# Edits to a nanobody against a bacterial CAP domain-containing protein

Target, a bacterial CAP domain-containing protein: MKVKNTHSILYSFSLLIITFGFITPSYAEKGKNAEQQELIKLINEGRKKKDLKPLKLGQSEDKAAQKWAEHMQKTNDLVHGGFDGAQCIGEGEDAKKVYNAWMGSKPHREGLMGKEYREIGIGKAGKYWVVNLK

Starting nanobody, numbered sequentially along the chain: QVQLQESGGGLVQAGGSLRLSCAASGTIEDIFYAGWYRQAPGKERELVASIDLDGSTNYADSVKGRFTISRDNAKNTVYLQMNSLKPEDTAVYYCAVLVPIVAGSIRDKRYWGQGTQVTVSS

The predicted pose of the binder on its target:
């Protein structure tokens, strides 16, 4: 009787149907949408292949990145700003587009793979992307 | 360290065509992103067309189907072909490019041209 395995899993199922995939990466819990989560994943996979430490979401860098992406969307203009440190900006419909564009550009690739960075902020608004590195 | 020279502007009748050129000179590895902007008197500067390193383009709605941006990487030159011109296209047109800076902190440098006047008479 399937129903009677109930105590854990039906509640886990029912509660875990509340459950929304609470096993999602911590990035979702910080208001990052699926494409932003994919970009962080792509960057950290690339860093792992080069024996670099993964970047973790930094709150100040992330807020600044999102604010700047919204600025670029509002002005329809691709321009650096809103952050003192290393910044990548780009246009793309999805994470893979912008990641491939940056990795195909030696200066941007060297920046994303910089061994001195520990934290990342990711902003997206429309087609505009911002990555801040600290 | 990078200079941009626009050319190709001028006076043209409505329905006519112009081709703008933006030649970049100086110390340049790659132009990561290039765009044409325009500013009519009393208005804010607006993006008209852009092209990135992989050739993907973007256009303002007001020029889609009439204007074409392109680039010649061997010449470090960006072009704007403007067809079916309207009086509303009258403006100073500016070329801008983003050139990556490889220093301790990655950041693209933005360079602007001096502008070229396009006047479309009715």
């Amino acid at each position: 009787m399937k129903v009677k395995n109930t105590h854990s899993i039906l509640y886990s199922f029912s509660l875990l149907i509340i459950t929304f995939g609470f096993i999602t990466p911590s990035y979702a819990e910080k208001g990052k949408n699926a494409e932003q989560q994919e970009l962080i994943k792509l960057i950290n996979e690339g860093r792992k292949k080069k024996d670099l430490k993964p970047l973790k979401l930094g709150q100040s860098e992330d807020k600044a990145a999102q604010k700047w992406a919204e600025h670029m969307q509002k002005t329809n203009d691709l321009v650096h700003g809103g952050f003192d440190g290393a910044q990548c900006i780009g246009e793309g419909e999805d994470a893979k587009k912008v990641y491939n564009a940056w990795m195909g550009s030696k200066p941007h690739r060297e920046g994303l793979m910089g061994k001195e960075y520990r934290e990342i902020g990711i902003g997206k608004a429309g087609k505009y992307w911002v990555v801040n590195l600290k | 360290q990078v200079q941009l020279q626009e050319s190709g502007g001028g006076l043209v009748q409505a329905g006519g065509s112009l081709r703008l050129s933006c030649a970049a000179s100086g110390t340049i590895e790659d132009i990561f992103y290039a765009g044409w902007y325009r500013q009519a008197p009393g208005k804010e500067r607006e993006l008209v067309a852009s092209i990135d390193l992989d050739g993907s383009t973007n256009y303002a709605d007001s020029v889609k189907g009439r204007f074409t941006i392109s680039r010649d990487n061997a010449k470090n030159t960006v072009y704007l072909q403007m067809n079916s011109l309207k009086p509303e296209d009258t403006a100073v047109y500016y070329c801008a490019v983003l050139v990556p800076i490889v220093a301790g902190s990655i950041r693209d440098k933005r360079y602007w041209g001096q502008g070229t006047q396009v006047t479309v008479s009715s």

All structures and binding outcomes described here are computed predictions, and none comes from measurement.

## L98F

The binder's L98, in CDR3, rests against target L78. With phenylalanine here, predicted binding is much weaker than for the starting design, which serves as the first reference. The mutant has no reliable modelled pose, so it is only an inference that the ring is too bulky for this spot.

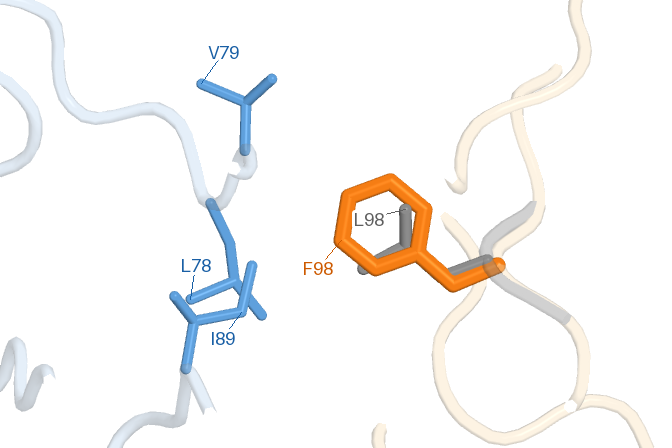
L98F laid onto the reference pose, with the old side chain in gray, the new one in orange and target L78, V79 and I89 in blue. Only one of the repeated predictions is pictured each time, with dashes for its possible hydrogen bonds; the discussion ignores those that don't recur across predictions.

## D54I

In CDR2, the binder's D54 forms a salt bridge with target K97. Isoleucine makes predicted binding much stronger, and this mutant becomes the reference. I54 lies against target N100 and A101, and binder L53 gains contact with target G104, although binder D52 also loses its bridge to K97. Nonpolar packing appears to be worth more here than charge pairs, which must compete with water.

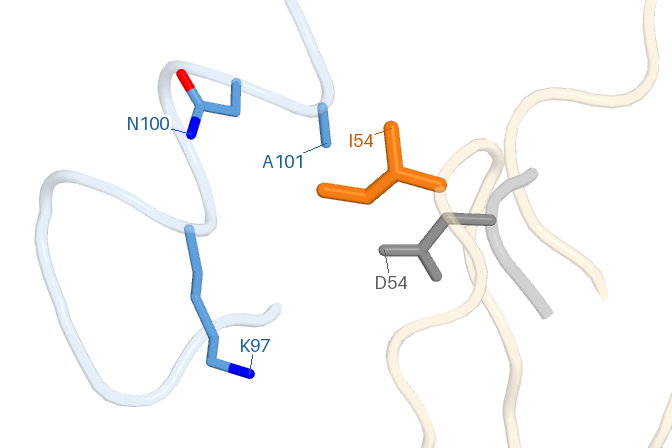
D54I with target K97, N100 and A101.

## Y33S and L53F

The binder's Y33 (CDR1) contacts target L78 and E91 and hydrogen-bonds to the latter, while L53 (CDR2) meets target G104 and S105. Together, the edits leave predicted binding much weaker. Serine only grazes the tyrosine's partners, and F53 retains just G104. Losing the tyrosine's reach is a plausible cause, though either edit could contribute.

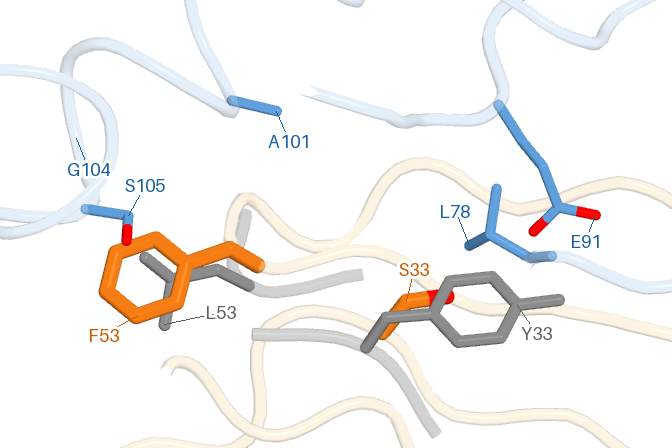
Y33S and L53F with target L78, E91, A101, G104 and S105.

## F32L and I54L

Leucine replaces both binder F32 (CDR1), which sits against target A101, W102, S105 and H108, and I54 (CDR2), which touches target N100 and A101. Predicted binding is far weaker than for the reference, and the mutant cannot be placed with confidence. Both edits preserve nonpolar character, suggesting that shape matters at one or both sites.

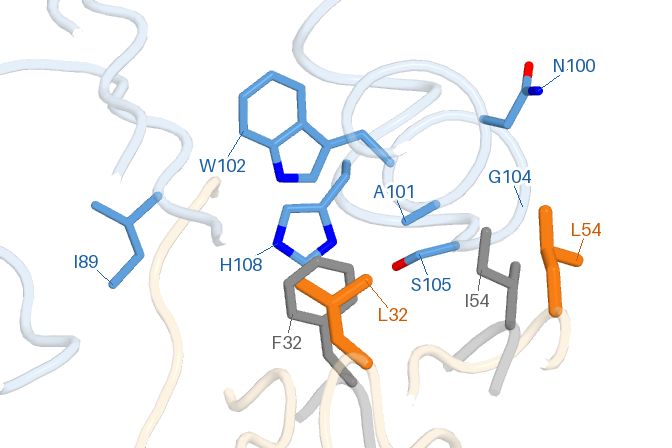
F32L and I54L with target I89, N100, A101, W102, G104, S105 and H108.

## F32Q

This edit changes binder F32 alone, removing the ring that meets target A101, W102, S105 and H108. The result is much weaker predicted binding, with no dependable pose. A flexible, polar amide is probably a poor substitute for a flat ring beside tryptophan and histidine.

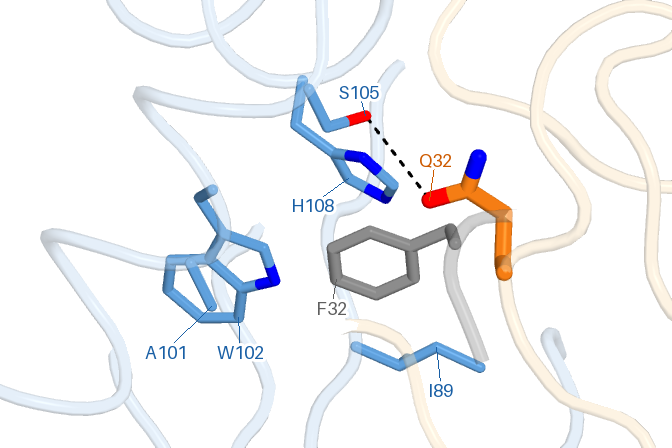
F32Q with target I89, A101, W102, S105 and H108.

## L98T and D108A

Within the binder's CDR3, L98 contacts target L78, and D108 hydrogen-bonds to target H80 and H108. Predicted binding is weaker for this mutant. T98 and A108 merely brush H80, and the nanobody shifts: its F32 leaves target A101, W102 and S105 for P107, while its Y33 picks up target I89. The lost histidine bonds, the lost leucine packing or both may have held the earlier orientation.

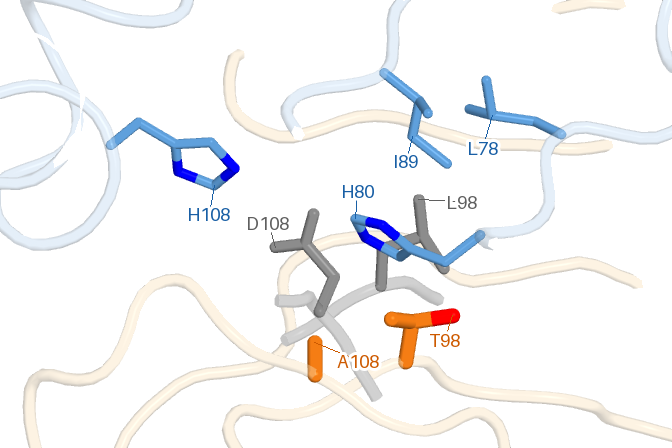
L98T and D108A with target L78, H80, I89 and H108.

## F32M and R110W

Binder F32 occupies the patch around target W102, while R110 (CDR3) forms a salt bridge with target D77 and leans on V79. The pair of edits gives much weaker predicted binding. No trustworthy pose emerges to explain this, but an aromatic contact and a charge pair are given up at once, and either could matter.

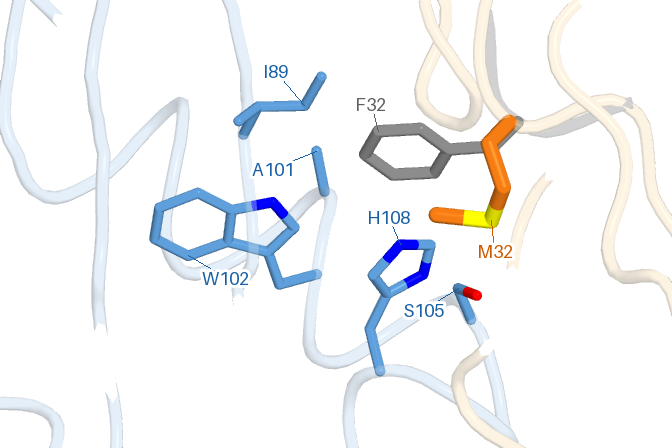
F32M laid onto the reference pose, with target I89, A101, W102, S105 and H108.

## D52R

In the reference, binder D52 (CDR2) makes only marginal contact with target E91 and A101. Predicted binding becomes far weaker with arginine, and the pose is uncertain. Although arginine could in principle pair with E91, its long side chain may crowd the interface or be repelled by target K97.

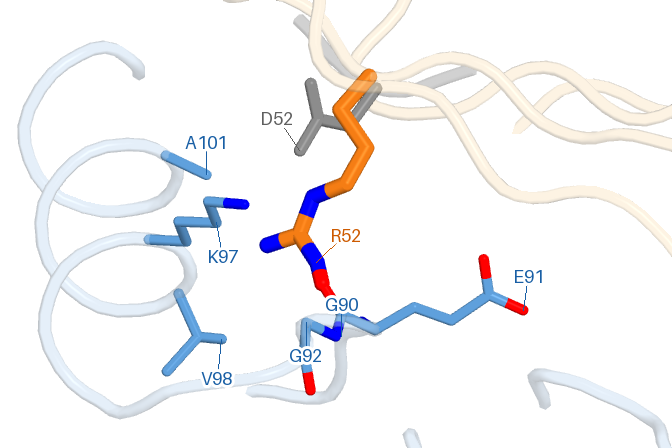
D52R with target G90, E91, G92, K97, V98 and A101.

## A103W and R107K

Both edits fall in the binder's CDR3. A103 hardly reaches target E110, whereas R107 lies against target H80 and hydrogen-bonds to the backbone of F83 and G85. The mutant's predicted binding is much weaker. W103 finds no lasting partner, K107 only skims the arginine's site, and binder Y33 loses its bond to target E91. Lysine probably cannot reproduce the spread of hydrogen-bond donors that arginine offers, though a cost from tryptophan is not excluded.

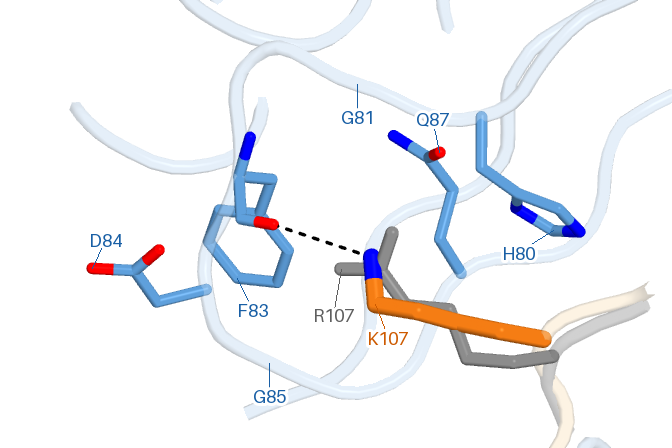
R107K with target H80, G81, F83, D84, G85 and Q87.

## Y33G

Binder Y33 contacts target L78 and E91, hydrogen-bonding to the glutamate. Glycine in its place makes predicted binding much weaker. G33 has no stable contact with the target, and binder R110 comes away from target V79. This single edit points to a need for the tyrosine side chain, although glycine may also loosen CDR1.

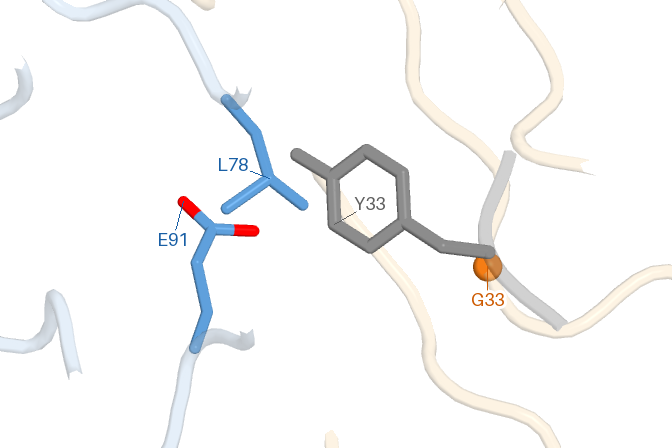
Y33G with target L78 and E91.

## S50E and L98S

The binder's S50 (CDR2) hydrogen-bonds to target E91, and L98 (CDR3) touches target L78. Much weaker predicted binding follows these edits, without a well-defined pose. Glutamate may repel E91, and serine offers little nonpolar surface to L78. Every replacement of L98, larger or smaller, is consistent with a close fit for leucine, but only L98F tests that position alone.

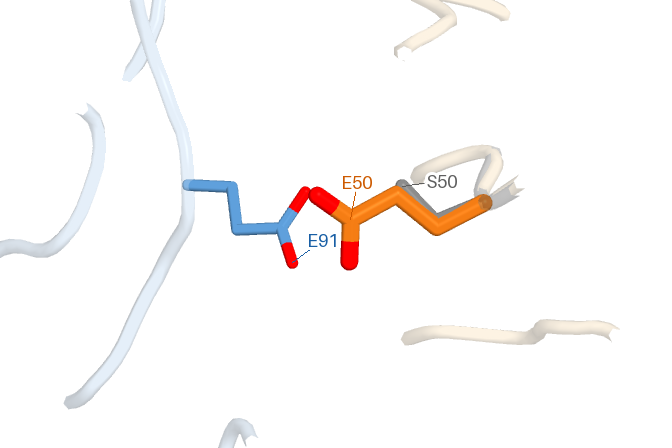
S50E laid onto the reference pose, with target E91.

## L53N and S105R

Binder L53 (CDR2) rests on target G104 and S105, while the binder's own S105 (CDR3) has no consistent partner. Predicted binding is much stronger, and both edits join D54I in the reference.

N53 contacts target A101 and hydrogen-bonds to its backbone. R105 forms a salt bridge with target D84, bonds to its backbone and lies along G85 and A86. Next to it, binder I106 gains a backbone-to-backbone hydrogen bond with target Q87. The new polar contacts plausibly secure both loops, but the share due to each edit is unknown.

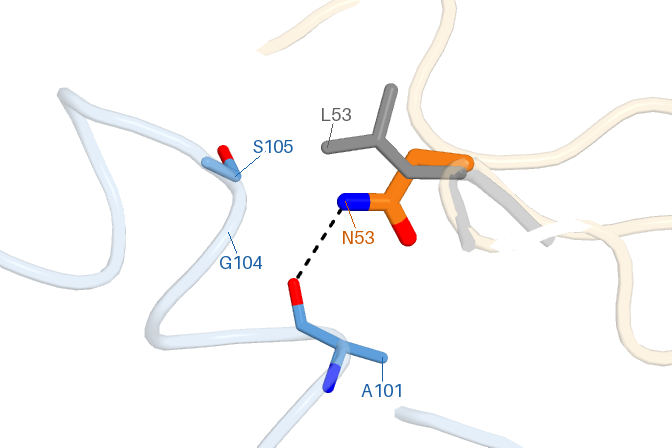
L53N with target A101, G104 and S105.

## D52N and V102N

Binder D52 (CDR2) lightly touches target E91 and A101, and V102 (CDR3) sits against target P107. With asparagine at both positions, predicted binding is stronger, and the mutant is carried forward as the reference. N52 remains a marginal contact, and N102 only grazes target E110. Binder R107 gains packing against target Q87, while F32 loses target S105. These contacts do not clearly explain the gain. Removing a negative charge near E91 without adding arginine's bulk is one possibility.

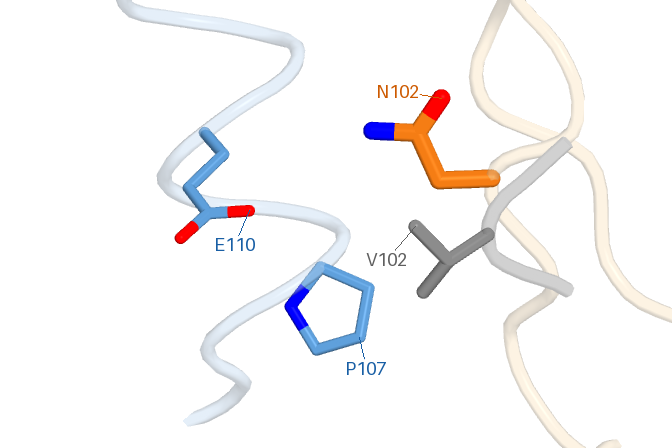
V102N with target P107 and E110.

## D108Y and R110E

In CDR3, binder D108 hydrogen-bonds to target H80 and H108, and R110 pairs with target D77 and touches V79. Relative to the reference, predicted binding is far weaker. Y108 contacts both histidines and bonds to H108 and the backbone of target I89, but E110 puts a negative charge beside D77. Binder I106 also loses target A86, C88 and its backbone bond to Q87. Charge repulsion and displacement of the loop by the larger ring may both contribute.

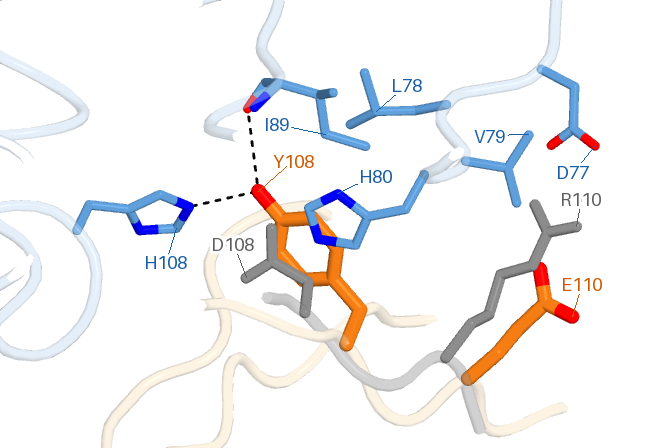
D108Y and R110E with target D77, L78, V79, H80, I89 and H108.

## F32R and R107H

Binder F32 (CDR1) meets target A101, W102 and H108, while R107 (CDR3) contacts target H80 and Q87 and bonds to the backbone of F83 and G85. These edits make predicted binding much weaker. In a shifted pose, R32 bonds to target H108 and the I89 backbone, and H107 moves to target C88, P107, H108 and G111. Binder Y33 and S50 lose their bonds to target E91, as does N53 to target A101. The new contacts apparently fail to compensate for the disrupted ones.

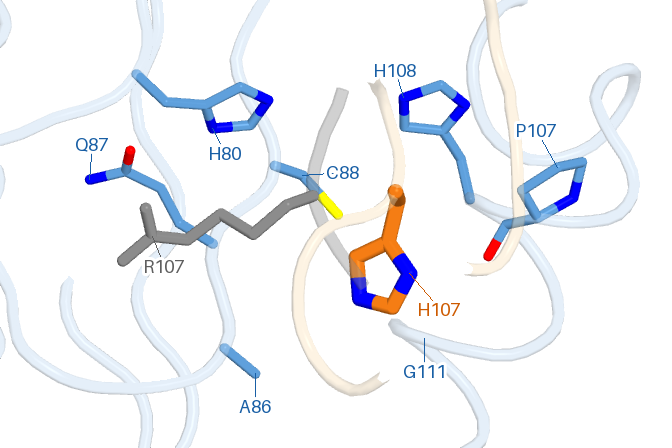
R107H with target H80, A86, Q87, C88, P107, H108 and G111.

## S50Y and P100H

The binder's S50 (CDR2) hydrogen-bonds to target E91, and P100 (CDR3) nestles against target P107 and H108. Predicted binding proves much weaker. Y50 touches E91 without bonding to it, and H100 keeps only P107. Despite some added CDR1 contacts, binder Y33 loses its bond to E91, and R105 leaves target G85 and A86. Larger rings at one or both sites probably disturb their neighbours' fit.

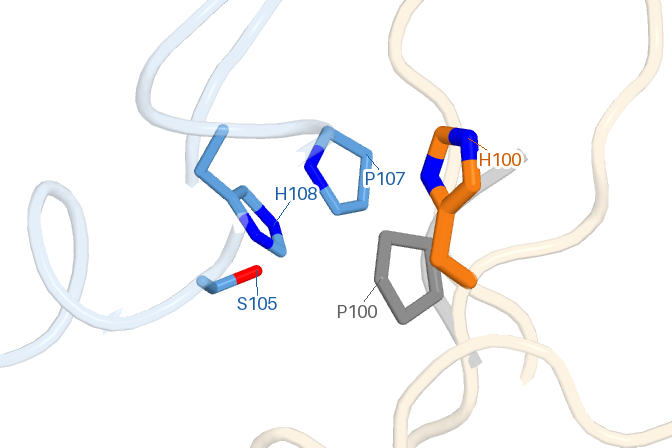
P100H with target S105, P107 and H108.

## The design with D52N, L53N, D54I, V102N and S105R

The last reference is the best design overall, with much stronger predicted binding than the starting nanobody and a confidently modelled interface.

Final sequence: QVQLQESGGGLVQAGGSLRLSCAASGTIEDIFYAGWYRQAPGKERELVASINNIGSTNYADSVKGRFTISRDNAKNTVYLQMNSLKPEDTAVYYCAVLVPINAGRIRDKRYWGQGTQVTVSS

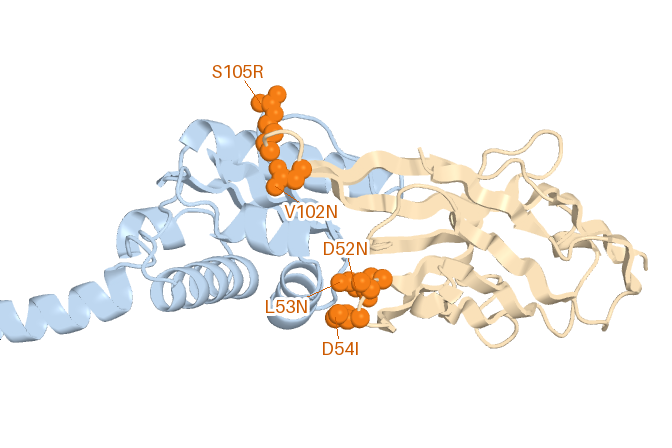
The whole final complex, with the target in pale blue, the binder in pale orange and side chains that differ from the start as orange spheres.

## What the predictions favor against this target

In the binder's CDR1, the predictions favor aromatic residues: phenylalanine at 32 against target A101, W102 and H108, and tyrosine at 33 against target L78 and E91. Single edits support both.

In CDR2, they favor isoleucine over aspartate at 54, against target N100 and A101. Paired edits suggest a small hydroxyl at 50 for target E91, a neutral amide at 52, and asparagine at 53 for the backbone of target A101.

In CDR3, leucine at 98 suits target L78. Evidence from paired edits also favors compact proline at 100, arginines at 105 and 107 for the target backbone from F83 to G85, aspartate at 108 for target H80 and H108, and arginine at 110 opposite target D77. Binder I106, which is never edited, supplies nonpolar packing and a backbone bond to target Q87.

The predictions disfavor removing the CDR1 rings, enlarging binder positions 52 or 98 and, less certainly, placing acidic side chains beside target D77 or E91. New contacts appear most useful when they leave the hydrogen bonds around target H80, Q87 and E91 intact.